The target is the MraZ protein from Sphingomonas.

Target sequence: MADRVDYQGKGLGLVDPSKGRVAIPNTLRANLAQNAPREDGKDGGTVIVAPHPTYRCLIAYDPGFVPLWKAKLETINVAQMAASGRNDWNILDRAGGAEPLPFDGSGRFILPAFERKYARIDDAAYFHGSFDWMMIWSPRVLMETAEVDAFIKEACAFACEEKGIVL

Starting minibinder sequence: HPRRLSPEALEQLRPLFVEAAAEVMQANPGISRESLMRFYARTFGELMDDNNLTLAEVKYLAGILDEAEEIVARRNRQ

This is the structural model for those sequences.
Amino acid sequence: MADRVDYQGKGLGLVDPSKGRVAIPNTLRANLAQNAPREDGKDGGTVIVAPHPTYRCLIAYDPGFVPLWKAKLETINVAQMAASGRNDWNILDRAGGAEPLPFDGSGRFILPAFERKYARIDDAAYFHGSFDWMMIWSPRVLMETAEVDAFIKEACAFACEEKGIVL
Amino acid sequence: HPRRLSPEALEQLRPLFVEAAAEVMQANPGISRESLMRFYARTFGELMDDNNLTLAEVKYLAGILDEAEEIVARRNRQ
């Protein structure tokens, strides 16, 4: 059994406006395929999409990450209590809204309407690996997010130019 | 801003981290100890706003993984 791999890589996926179909970029798709538990006889698998804990974007990961993600969120919650004497139950409640989504052998999945509205994704979704998970951004929201590193913004802008997406 | 977790907080959280690690191992049978250490080191680094963990923290994490491996081995025998 191969070891778990980090999510590394990037790319722009064009989003089908009628159903929200989008493809996971090749490198990230390969990471997901290695980390995801195999399903009976299927070429595709399951990707889980959830809101990013900080930014107005989504994260995506494999079902095998779920226990790690829960452990991380619980650790954050306890650390906040220890540091400030306050607890924010929204951390776990928000994460519980994660959506398990099927993807096919070419890495295509349907990004649901609510997740697209939340992240303000319309014609394109920018995917960027972040080791524990991959991020899924509206390119326009990404450019407006001051805290995001210039390399990430420049990579997204370059991919948009290549695919004719107007920022 | 989160503070570095005290030894008392770490002891209180230990069973939660051990069970989480065991669940991860069961859901990811090919996951290496090194990959799990990287994950926990990143998580603790984010919490402490410091990518450098102390030796005591690294030893604590190694102990969690040891205990989780024992739990998984016991469950597999049943």

Nothing here comes from measurement: every structure and every effect on binding is a prediction.

Q: The first mutant changes the binder's R to K at position 3 and E to Q at position 46. R3, in a loop, only grazes target A83, while E46, in helix 2, forms a salt bridge with target K72. Is binding impaired?

A: No, it is predicted to be preserved, and the starting design stays. K3 still grazes A83, and Q46 hydrogen-bonds to K72. Binder T43 also gains a hydrogen bond to K72, and binder F44 meets target T75. A neutral polar partner seems to serve K72 about as well as a charged one.

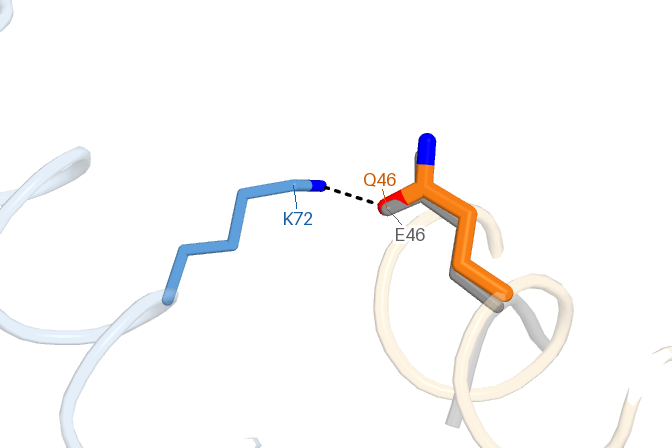
E to Q at binder position 46 beside target K72, with the old side chain gray, the new one orange and the target residue blue. In every panel, a dashed line is a polar contact in that particular model; the text follows the consensus of the predictions, so the two can differ.

Q: Binder L16, in helix 1, rests against target E74. Binder S32, in a loop, hydrogen-bonds to target D3 through both backbone and side chain. Would L to R at position 16 with S to N at position 32 hurt how this binder sticks?

A: Yes, it's predicted to hurt, so neither is kept. The mutant has no reliable modelled placement on the target, so contacts cannot explain the decline or single out either replacement.

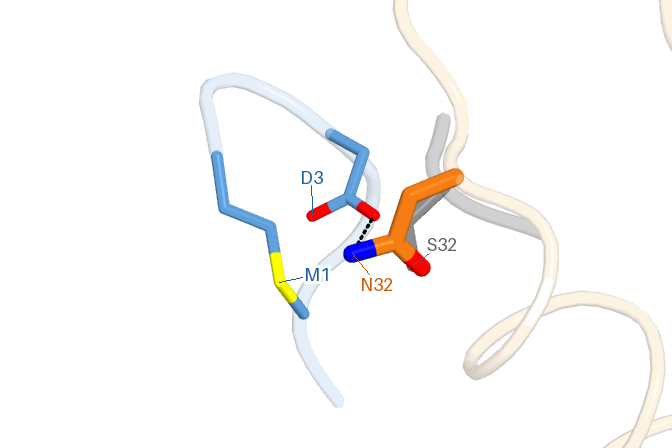
S to N at binder position 32, with target M1 and D3.

Q: Does S to K at position 32, removing the binder hydroxyl that bonds to target D3, compromise recognition?

A: No, predicted recognition is about the same, and the starting design remains. K32 keeps the backbone hydrogen bond and lays its side chain against D3. The hydroxyl appears dispensable, perhaps because the backbone still holds this spot.

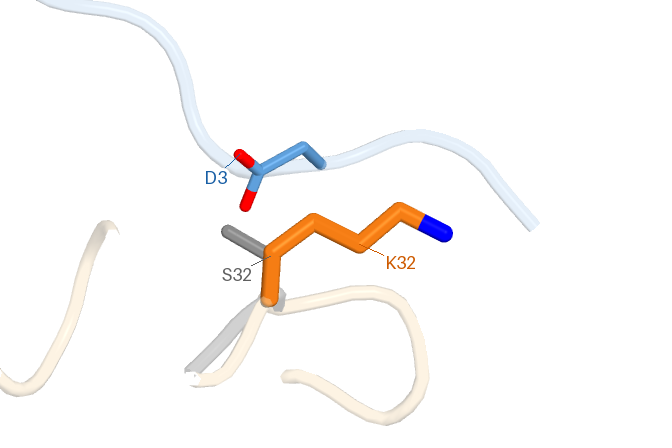
S to K at binder position 32, with target D3.

Q: Binder L47, in helix 2, lies against T75, I76 and A79 on a target helix. Would you keep or drop the mutant with L to P at position 47?

A: Drop it; predicted binding suffers badly, and no dependable bound arrangement emerges. Proline lacks the backbone NH used in helical hydrogen bonds and has less reach than leucine, so it probably both distorts the helix and gives up nonpolar contact.

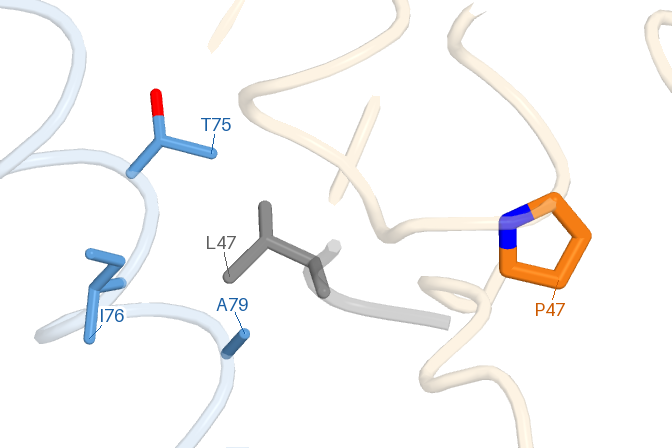
L to P at binder position 47, overlaid on the earlier design's pose, with target T75, I76 and A79.

Q: The next mutant pairs P to Y at position 29 with S to K at position 32. In this binder loop, P29 brushes target M1 and S32 hydrogen-bonds to target D3. Would dropping it mean missing a better binder?

A: No, drop it; predicted binding declines sharply, and its position on the target is uncertain. Because K32 alone is tolerated, suspicion falls on Y29, by itself or in combination. Proline restricts the backbone and may help shape this loop despite making little contact.

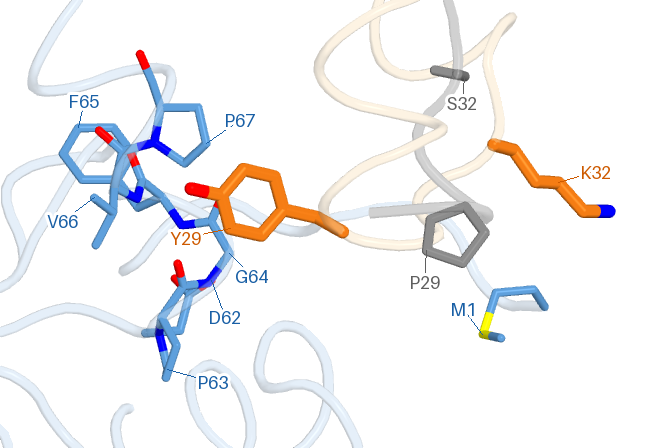
P to Y at binder position 29 and S to K at position 32, overlaid on the earlier design's pose, with target M1 and D62 through P67.

Q: Binder R3 sits in a loop and scarcely reaches target A83. In short, what is the expected effect of R to K at position 3 alone?

A: It is expected to have no real effect and is not adopted. K3 makes no lasting target contact, although binder R38 gains a salt bridge with target D6. Exchanging positive side chains at the fringe of the interface probably changes little.

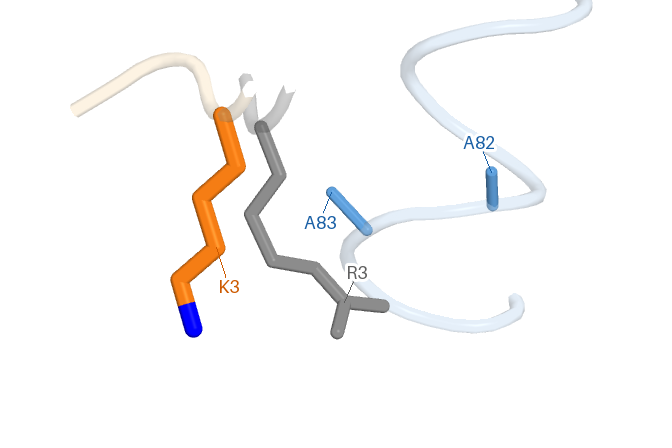
R to K at binder position 3, with target A82 and A83.

Q: Binder Y40, in helix 2, has only glancing contact with target A71. Is binding impaired by Y to K at position 40?

A: No, modelled binding is preserved, and the starting design is still the best design so far. K40 just skims target T75, while binder R38 pairs with target D6 and binder T43 hydrogen-bonds to target K72. The ring apparently contributes little, and the added polar contacts bring no clear net gain.

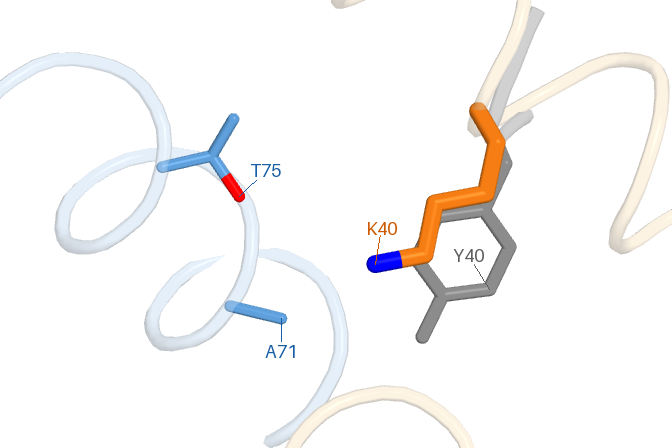
Y to K at binder position 40, with target A71 and T75.

Q: Binder E23, in helix 1, leans on target P67. Would E to Y at position 23 hurt how the binder sticks?

A: No, it is predicted to help, and this becomes the best design so far. Y23 still lies on P67. Binder F17 gains contact with target V78, binder F44 with target T75, and binder T43 hydrogen-bonds to target K72. The benefit may come from removing a negative charge poorly suited to this patch, or from closer seating along the target helix.

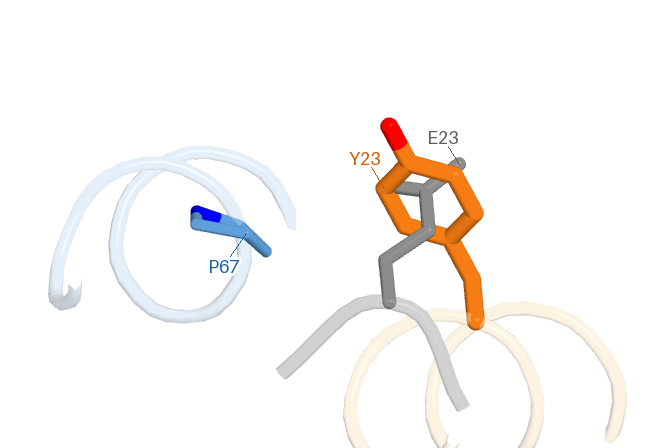
E to Y at binder position 23, with target P67.

Q: In helix 1, binder L16 now only grazes target V78, while binder F17 presses against target T75 and V78. Does L to A at position 16 with F to V at position 17 compromise recognition?

A: No, predicted recognition improves, and both are carried forward. A16 nestles against V78, while V17 hardly reaches T75. Binder L13 takes over from binder L5 at target A79, and binder R42 adds packing against target D132. Smaller side chains may let the helix settle more comfortably, but neither replacement can be credited alone.

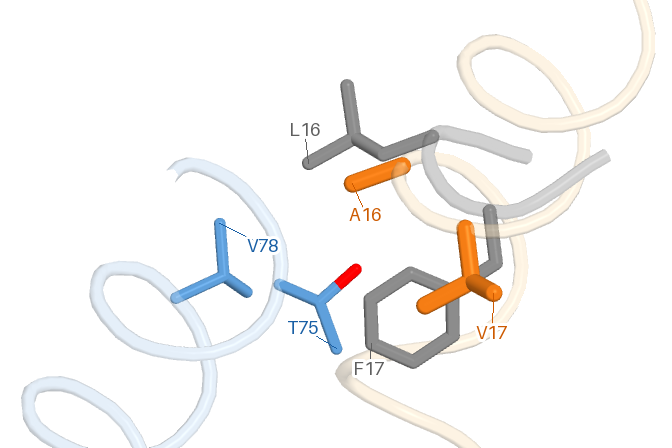
L to A at binder position 16 and F to V at position 17, with target T75 and V78.

Q: Binder S35, in helix 2, hydrogen-bonds to target D3. Would you keep or drop the mutant with S to D at position 35?

A: Drop it; computed binding suffers. D35 rests on target R4, and both it and binder R38 hydrogen-bond to that residue's backbone, but the new carboxylate sits close to D3. Binder S32 loses its bonds to D3, and binder F39 loses contact with target D132. Repulsion between the neighboring aspartates likely outweighs the gains.

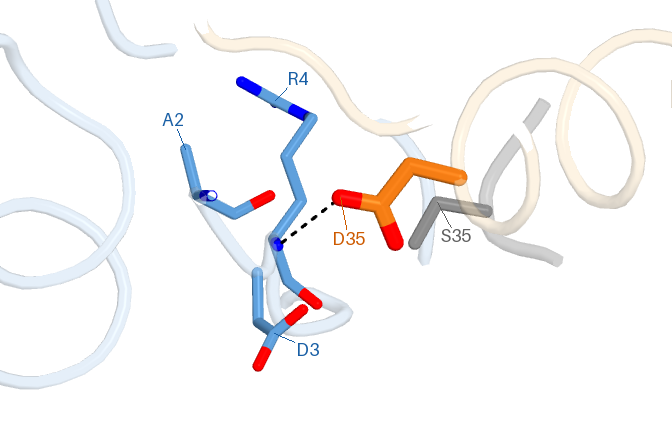
S to D at binder position 35, with target A2, D3 and R4.

Q: Consider R to M at position 3 with R to K at position 42. Binder R3 has no persistent target contact. Binder R42, in helix 2, forms salt bridges with target D6 and D132 and lies against target F131 and D132. Would leaving this mutant out mean missing a better binder?

A: No, leave it out; predicted binding falls steeply. M3 finds no steady partner, and K42 retains only the bridge to D132. Binder F39 loses target F65 and D132, and binder T43 loses its hydrogen bond to target K72. Lysine probably cannot span both acids as arginine's broad guanidinium group does, although a contribution from M3 is not excluded.

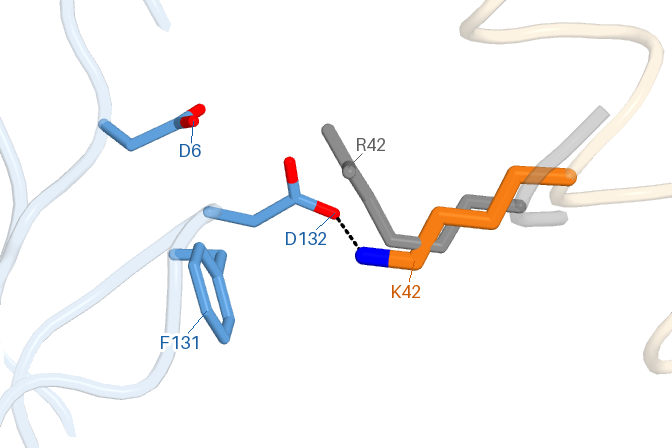
R to K at binder position 42, with target D6, F131 and D132.

Q: In the best design so far, binder L47 contacts target I76 and A79. Briefly, what is the expected effect of L to I at position 47?

A: It is expected to enhance binding and is kept. I47 reaches target T75 as well as I76 and A79. Binder R38 gains a salt bridge with target D6, while packing is lost between binder V24 and target P67 and between binder R42 and target D132. Isoleucine branches nearer the backbone, a shape that may fit this largely nonpolar patch better.

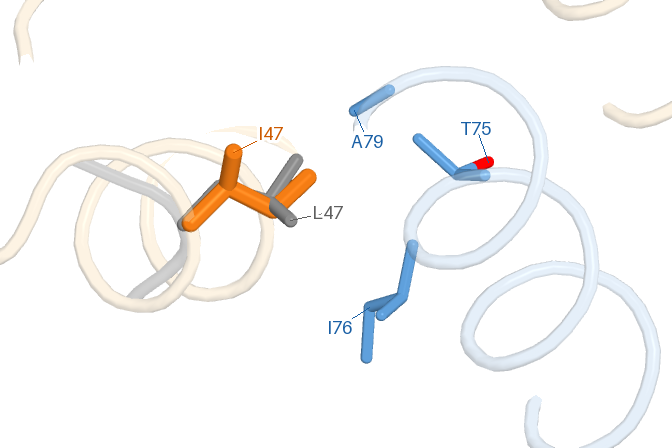
L to I at binder position 47, with target T75, I76 and A79.

Q: Binder I31, in a loop, touches target R4 and L68. Is binding impaired by I to L at position 31?

A: No, it is predicted to hold about level, and I31 stays. L31 keeps R4 but loses L68. Binder Q12 picks up target A82, and binder R38 loses its bridge to target D6. These small shifts may offset one another.

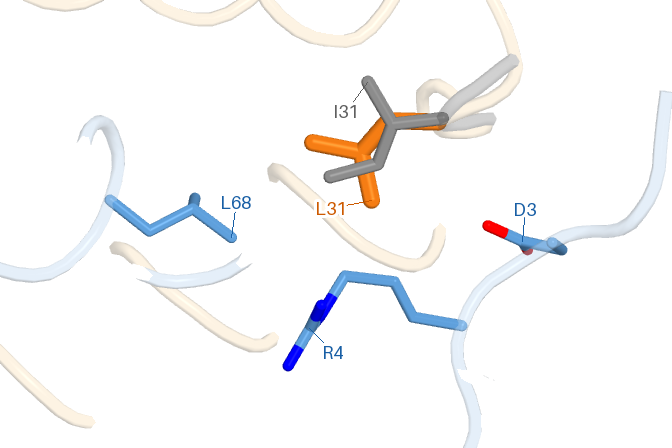
I to L at binder position 31, with target D3, R4 and L68.

Q: Binder Y23 sits against target P67. Would Y to R at position 23 hurt the binder's grip?

A: No, little effect is predicted, so Y23 is retained. R23 trades the P67 contact for a salt bridge with target E74. An aromatic ring thus seems optional, and the nearby acid suggests why glutamate fares worse at this position.

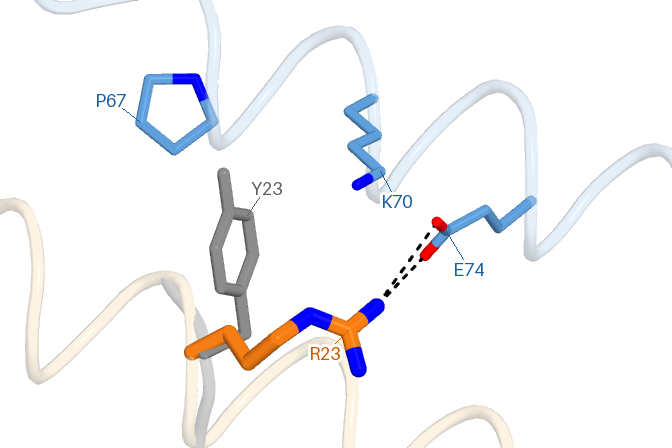
Y to R at binder position 23, with target P67, K70 and E74.

Q: Binder F44, in helix 2, rests on target T75. Does F to Q at position 44 compromise recognition?

A: Yes, predicted recognition is severely compromised, and F44 stays. Q44 has no stable contact with the target. That loss alone hardly explains so large a decline; the ring may also support the binder's own hydrophobic core, which polar glutamine would do poorly.

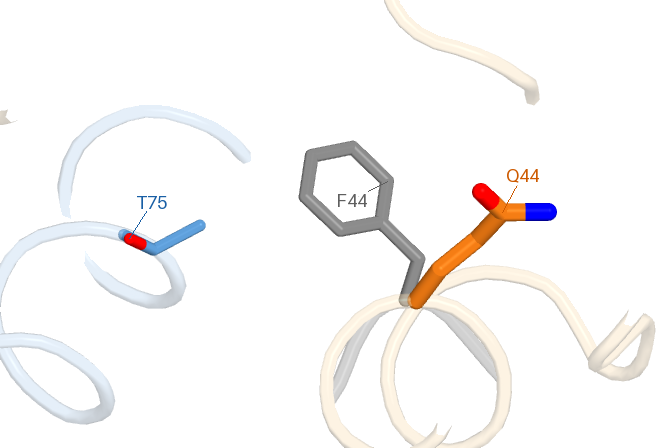
F to Q at binder position 44, with target T75.

Q: Binder S35 hydrogen-bonds to target D3. Binder E46 forms a salt bridge with target K72 but lies near the like charge of target D132. Would you keep or drop a mutant with S to H at position 35 and E to Y at position 46?

A: Keep it; predicted binding improves. H35 hydrogen-bonds to the backbone of target R4 and lies against target R4 and V5, while Y46 settles on target I76. Plausibly, histidine reaches that backbone without aspartate's repulsion, and tyrosine adds packing while removing a charge near D132. Their separate contributions are unknown.

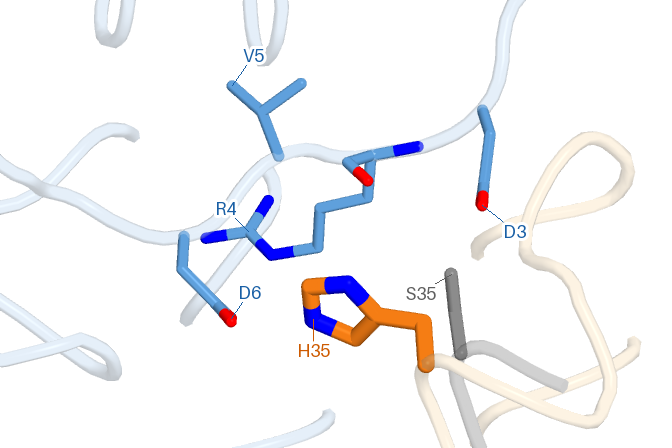
S to H at binder position 35, with target D3, R4, V5 and D6.

That mutant is the best design overall, predicted to bind far better than the start and to form a confidently modelled interface. Its replacements leave the binder with A16, V17, Y23, H35, Y46 and I47.

Final sequence: HPRRLSPEALEQLRPAVVEAAAYVMQANPGISREHLMRFYARTFGYIMDDNNLTLAEVKYLAGILDEAEEIVARRNRQ

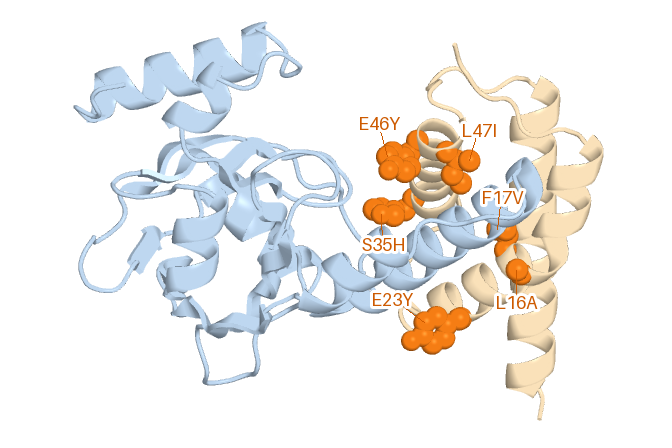
The whole final complex, with the target pale blue, the binder pale orange and side chains that differ from the start as orange spheres.

The predictions favor a binder whose helix 2 carries most of the interface. Nonpolar and aromatic side chains cover the target's helical surface: binder F39 on target F65, L68 and K72, binder F44 on target T75, binder Y46 on target I76, and binder I47 across target T75, I76 and A79. Binder T43 offers target K72 a hydrogen bond. Arginine is favored at binder position 42, where it bridges target D6 and D132, with binder R38 also meeting D6.

Near the target's N terminus, the favored design uses the backbone of binder position 32 to hold D3 and histidine at binder position 35 to meet R4 and V5. In binder helix 1, the predictions prefer the smaller alanine and valine together at positions 16 and 17, and tyrosine or arginine at 23. They argue against acidic residues at binder positions 23 and 35, proline at 47 and glutamine at 44. With less certainty, because these come in pairs, they also disfavor tyrosine at 29, lysine at 42, and arginine at 16 combined with asparagine at 32.